A leucine on one of the target's helices lay between two phenylalanines of the starting nanobody, in a site that mixed nonpolar side chains with serines and charged residues. The target was an iron-dependent repressor N-terminal DNA-binding domain protein from Eubacteriales.

Target sequence: MLTYAQKKYLFAIYRLGQTGGVISSSDVSRLVGVSKASTVKMTQRLSDEGYILKEPYGKISLTDAGIKASSALFSSCLILCDFLKNRVGIDEKEADEDAVRIVAQVSENTVDKLVRFALGDAVNA

Starting nanobody: QVQLVESGGGPVEAGGSLRLSCAASGRTFRTLMIAWFRQAPGKEREFLSVLFKAFDEASIADSVKGRFTMSRDPAKITVYLQMNGLKPEDTAVYYCAAQSPGRPLNKDKEDGYNDWGQGTQVTVSS

Backbone model:
């Protein structure tokens, strides 16, 4: 089970990879908003657990397990953001920020049920 | 925008099997679900199956449950439709489609899907 901190880092790494560019540990540090030392520690932990590969010159890539985990998290975030914006009436910036907080900090069972609720009957076939 | 390319179609004898592939490319990280539809001559597009990225789960239409299964390759943005026990009535063009944010979410209606492939022909002979 991924920790809150691990989810934050994987989400950042996944977003940085969306542009097709090289993912650097410096960019991860900046996006997550933490020290370079904290980033080195967490990326080593994610590497040891098989979610990322650490490459020369501070470059990072996702493993298959990392892609699977981070894409599921991001997809849940997009569904909740859409729900908050379009059905609850939260403005776009706040909805995006709150969707990230929910997916990363709320228990996995609650997030699963919230995302399924936001999709309505689509997932109960 | 997401580009979708289907492959694996062709002729097959009744009772046979085929595995269709759908390769997705482009801005795929916003994709919420990928689905298979089919369209037989003179008929409307029929929903067959959908895979939800958030859950890594597939949902299969009742009409093909037990014969068709859907899966994906997590290393590639590729989904598969395994079709077993094929019948002449399965003859159709098979389409892959992707749904991203921006429309009301709907797993089984074609109007919910933003991006569509060109289709691959499956022909089942008796």

Structures and outcomes alike were computed, not measured, with each effect judged by comparing predicted interfaces. Residues are numbered sequentially along each chain, without antibody numbering conventions, and all mutations were in the nanobody. The starting design served as the first lead.

The first candidate changed phenylalanine 29 to tryptophan and alanine 54 to aspartate, and computed binding fell sharply. Phe29 in CDR1 had rested against the target's Gln18 and Phe74, and Ala54 in CDR2 against its Ser75. The candidate could not be placed reliably, so either the larger ring or a charge in close quarters may have been responsible.

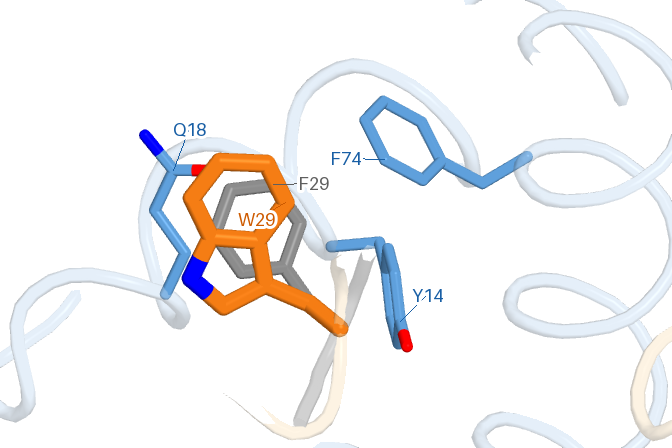
Phenylalanine 29 to tryptophan, overlaid on the earlier pose near Tyr14, Gln18 and Phe74, with the old side chain gray, the new one orange and target residues blue. Only one of the repeated predictions is pictured each time, with dashes for its possible hydrogen bonds; some don't hold up in repeat predictions, and the text doesn't count them.

Phenylalanine 55 to tyrosine with aspartate 56 to glutamate was predicted to bind far worse. In CDR2, Phe55 had covered the target's Val115, Arg116 and Leu119, while Asp56 formed a salt bridge with its Lys68. Adding only a hydroxyl and a methylene left no dependable pose, suggesting little tolerance in this stretch.

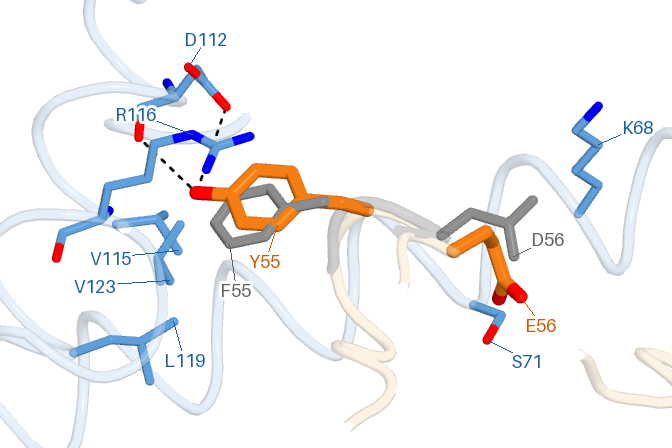
Phenylalanine 55 to tyrosine and aspartate 56 to glutamate, near target Lys68, Val115, Arg116 and Leu119.

Lysine 53 to leucine with phenylalanine 55 to glutamate also underperformed badly in silico. Lys53 had only grazed the target's Tyr14, Ser71, Ala72 and Ser75. The new pose was uncertain, but a carboxylate would be expected to suit the nonpolar Val115 and Leu119 poorly.

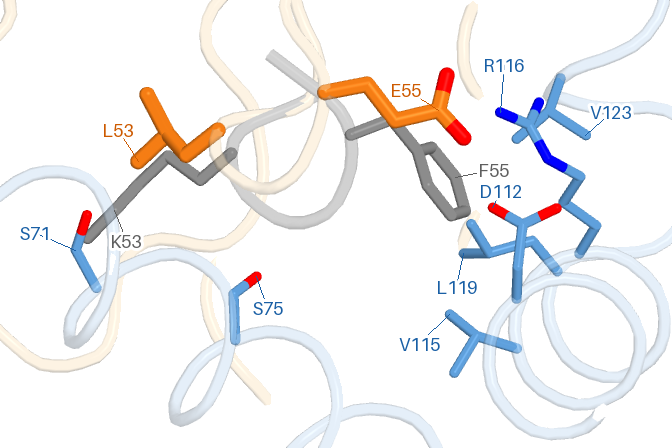
Lysine 53 to leucine and phenylalanine 55 to glutamate, overlaid on the earlier pose near target Ser75, Val115 and Leu119.

With leucine 32 to isoleucine and lysine 107 to glycine, computed binding went up. Ile32 in CDR1 kept the leucine's hydrophobic contacts with the target's Leu78 and Ile79, while Gly107 in CDR3 largely withdrew from its Ala122. The nanobody's Ala54 gained the target's Ser76, and its Asp108 gained Ala125, hinting at a small resettling of the loops. This became the current lead.

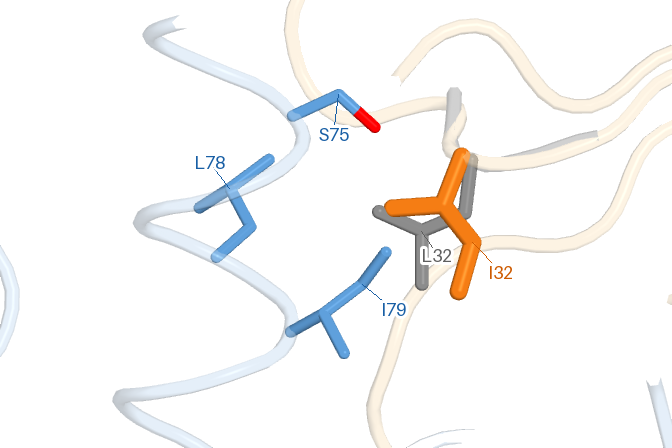
Leucine 32 to isoleucine, beside target Ser75, Leu78 and Ile79.

Lysine 53 to isoleucine with proline 104 to arginine was predicted to bind better. Ile53 sat firmly against the target's Ser71 and Ser75, and a compact, uncharged side chain plausibly fitted there better than lysine. Position 104 in CDR3 made no lasting contact in either form. The nanobody's Ile32 also reached Ser75, although its Leu105 loosened from the target's Leu119. Both mutations were carried forward.

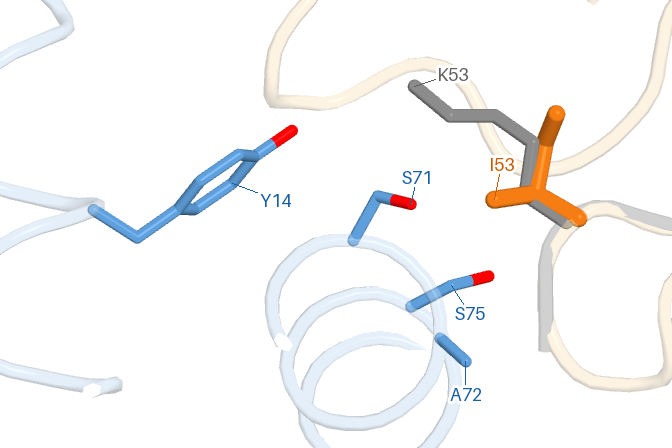
Lysine 53 to isoleucine, beside target Tyr14, Ser71, Ala72 and Ser75.

Computed binding went down with phenylalanine 29 to proline and phenylalanine 52 to tyrosine. Pro29 merely brushed the target's Gln18, Phe74 and Leu78. In CDR2, Phe52 had spanned the target's Leu119, Ala122 and Val123, but Tyr52 held only Leu119. A hydrogen bond from the nanobody's Ser59 to the backbone of target Ala125 also disappeared.

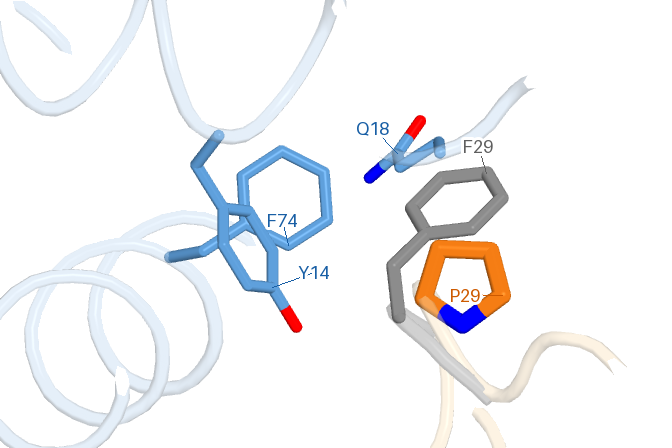
Phenylalanine 29 to proline, near target Tyr14, Gln18 and Phe74.

Phenylalanine 52 to tyrosine with asparagine 106 to arginine left computed binding about level, and the lead stayed. Here Tyr52 lay against the target's Ala122 and Val123 and hydrogen-bonded to the Ala122 backbone. Arg106 in CDR3 only skimmed Ala122, as asparagine had. Tyrosine could evidently be accommodated, casting suspicion on the proline in the previous candidate.

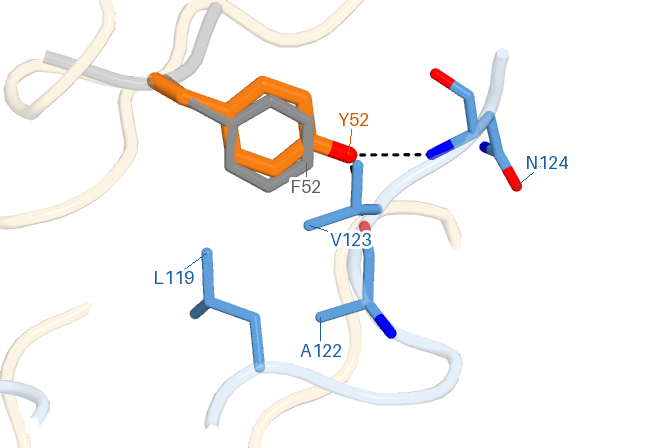
Phenylalanine 52 to tyrosine, beside target Leu119, Ala122 and Val123.

Phenylalanine 52 to methionine with phenylalanine 55 to arginine was predicted to bind much worse. No trustworthy pose emerged once both rings flanking the target's Leu119 were gone. The new arginine may also have been repelled by the target's Arg116.

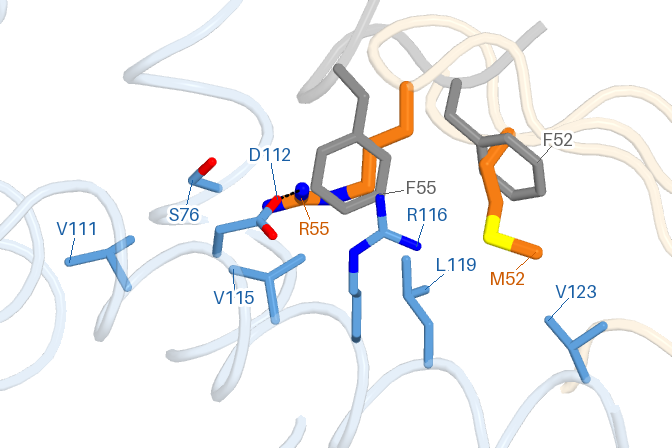
Phenylalanine 52 to methionine and phenylalanine 55 to arginine, near target Val115, Arg116, Leu119 and Val123.

Changing phenylalanine 55 to serine and aspartate 56 to glycine sent computed binding steeply down. The pair removed both the ring over the target's Val115 and Leu119 and the charge facing its Lys68, and the binding geometry became uncertain.

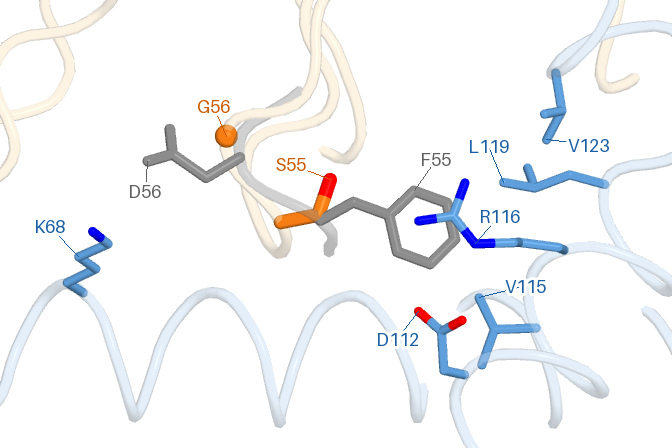
Phenylalanine 55 to serine and aspartate 56 to glycine, overlaid on the earlier pose near target Lys68, Val115 and Leu119.

Phenylalanine 29 to leucine with alanine 54 to valine underperformed the current lead in silico. Leu29 kept the target's Gln18 and Phe74 and added Tyr14, while Val54 extended from its Ser75 to Ser76, Ile79 and Val115. These broader contacts did not explain the decline, though valine may have crowded a space suited to alanine.

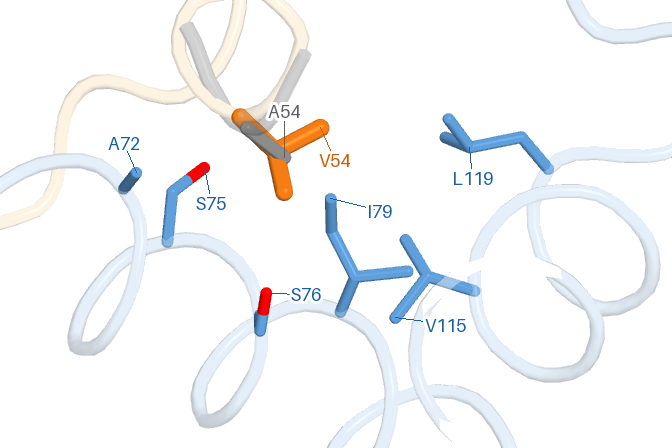
Alanine 54 to valine, among target Ser75, Ser76, Ile79 and Val115.

Phenylalanine 55 to serine with aspartate 108 to glycine was predicted to bind far worse. Asp108 in CDR3 had touched the target's Ala125. The pose was again unreliable, even with the nanobody's Asp56 retained, which pointed toward the loss of Phe55 without isolating it.

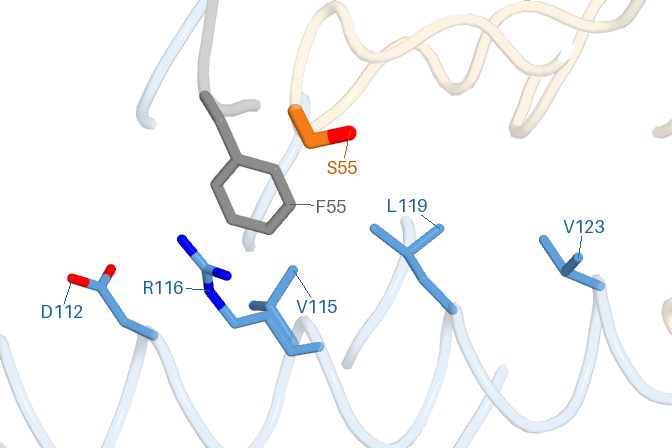
Phenylalanine 55 to serine, near target Val115, Arg116 and Leu119.

For phenylalanine 29 to alanine with asparagine 106 to arginine, computed binding was essentially unchanged, and neither mutation was kept. Ala29 retained the target's Gln18 but lost Phe74, and Arg106 remained marginal at its Ala122. The ring at position 29 thus appeared dispensable, at least in this pairing.

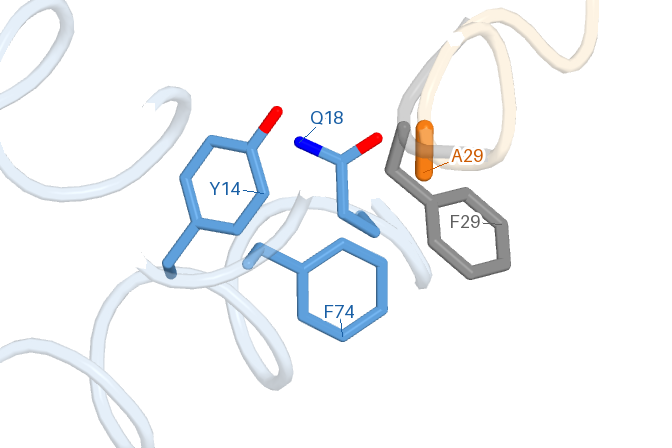
Phenylalanine 29 to alanine, near target Tyr14, Gln18 and Phe74.

Phenylalanine 55 to leucine with proline 101 to serine lowered computed binding. Leu55 still covered the target's Val115, Arg116 and Leu119, suggesting that a wholly nonpolar side chain could preserve the pose. In CDR3, however, Ser101 gave up the proline's contacts with the target's Leu78 and Asp82. The hydrogen bond from the nanobody's Ser59 was lost too.

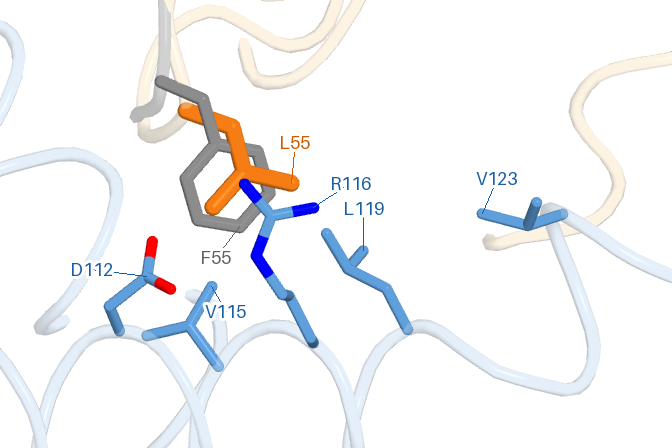
Phenylalanine 55 to leucine, beside target Val115, Arg116 and Leu119.

Leucine 105 to phenylalanine with asparagine 106 to arginine outperformed the current lead in silico and replaced it. Leu105 had hovered near the target's Asp82, Leu119 and Ala122, whereas Phe105 settled against Ile79, Asp82, Ala118 and Leu119. Arg106 still scarcely met Ala122, and the nanobody's Met33 lost its hold there. The ring bridging largely nonpolar surfaces was the likelier contributor, though it was not tested alone.

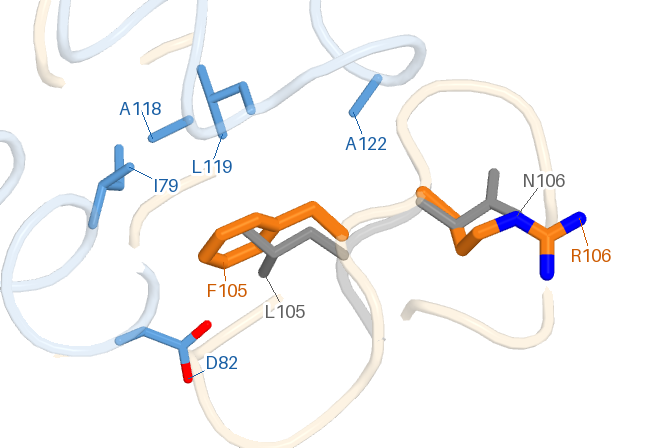
Leucine 105 to phenylalanine and asparagine 106 to arginine, near target Ile79, Asp82, Ala118, Leu119 and Ala122.

Computed binding dropped heavily with phenylalanine 52 to isoleucine and isoleucine 53 to arginine. Ile52 kept only a faint contact with the target's Leu119. Arg53 traded the fit against its Ser71 and Ser75 for a hydrogen bond to its Tyr14, and the nanobody's Ser59 and Arg72 lost their hydrogen bonds. A new polar link apparently could not repay so much disruption.

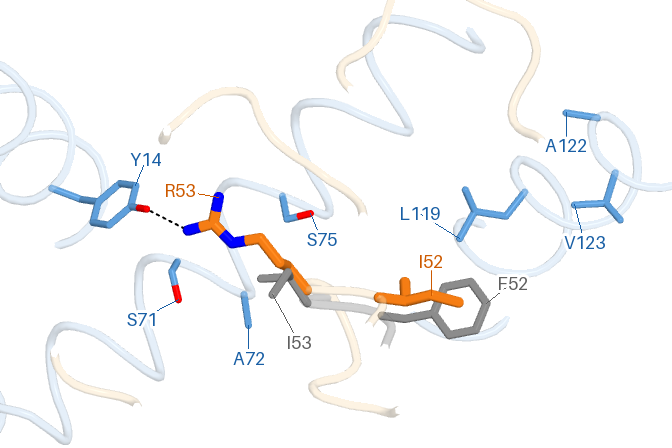
Phenylalanine 52 to isoleucine and isoleucine 53 to arginine, near target Tyr14, Ser71, Ser75 and Leu119.

Methionine 33 to tryptophan with serine 59 to leucine was predicted to bind considerably worse. Trp33 in CDR1 pressed on the target's Leu119 and Ala122, which methionine had only grazed, and Leu59 exchanged the Ala125 hydrogen bond for contact with its Val123. Despite gains elsewhere, the nanobody's Ile32, Phe52 and Pro101 each lost a partner, so the added bulk may have displaced a better arrangement.

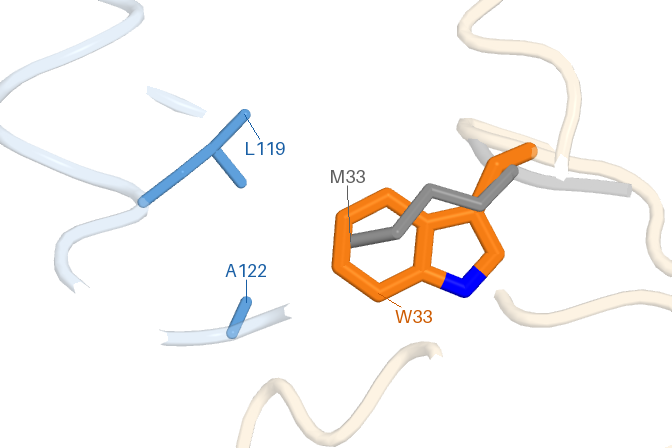
Methionine 33 to tryptophan, beside target Leu119 and Ala122.

Valine 50 to threonine with phenylalanine 105 to valine performed about equally in silico, leaving the lead in place. Position 50 in CDR2 stayed at the fringe of the target's Ala125. Val105 surrendered the ring's contacts and just skirted the target's Asp121 and Ala122. New contacts, including the nanobody's Met33 with Ala122 and its Arg104 with target Arg87, may have compensated, but the result tempered the case for Phe105.

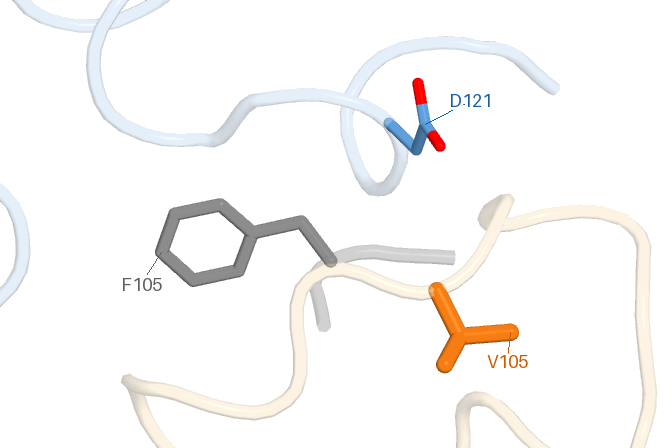
Phenylalanine 105 to valine near target Asp121, with the old nanobody overlaid on the new pose.

With phenylalanine 29 to serine and phenylalanine 52 to isoleucine, computed binding went down. Ser29 kept only the target's Gln18, while Ile52 held its Leu119 and Val123 but missed Ala122. The nanobody's Ser59 again lost its hydrogen bond. Since alanine had been tolerated at position 29, the missing ring at 52 seemed the likelier cause.

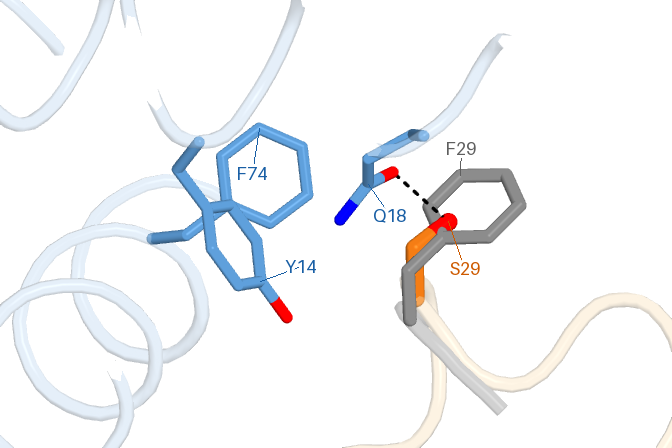
Phenylalanine 29 to serine, near target Tyr14, Gln18 and Phe74.

The best design overall was the lead that introduced Phe105 and Arg106, and it also carried Ile32, Ile53, Arg104 and Gly107. It had a confidently modelled interface and was predicted to bind far better than the starting nanobody.

Final sequence: QVQLVESGGGPVEAGGSLRLSCAASGRTFRTIMIAWFRQAPGKEREFLSVLFIAFDEASIADSVKGRFTMSRDPAKITVYLQMNGLKPEDTAVYYCAAQSPGRRFRGDKEDGYNDWGQGTQVTVSS

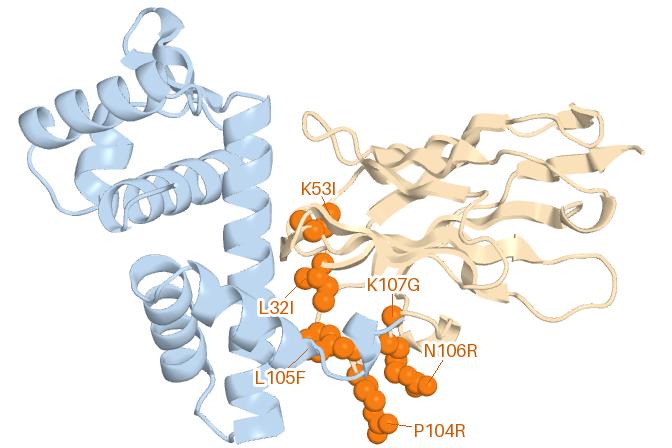
The final complex, with the target pale blue, the nanobody pale orange and side chains differing from the start shown as orange spheres.

The predictions favored nonpolar cover around the target's Leu119. That meant phenylalanine at nanobody position 55, over Val115 and Arg116, and an aromatic ring at 52, toward Ala122 and Val123. Phenylalanine at 105 belonged to the best design but appeared replaceable. Along the target helix bearing Ser75, Leu78 and Ile79, the favored nanobody residues were compact: isoleucine at 32 and 53, alanine at 54 and proline at 101. The best design also retained salt bridges from Asp56 to target Lys68 and from Glu57 to target Arg116, and hydrogen bonds from Ser59 to target Ala125 and from Arg72 to target Ser71.

Because mutations came in pairs, these preferences remained inferences. The predictions argued against polar or charged side chains at nanobody position 55, loss of the ring at 52, a long cation at 53, enlargement at 54, and combined bulk at 33 and 59. Added contacts did not reliably raise computed binding, particularly when existing ones were lost in exchange.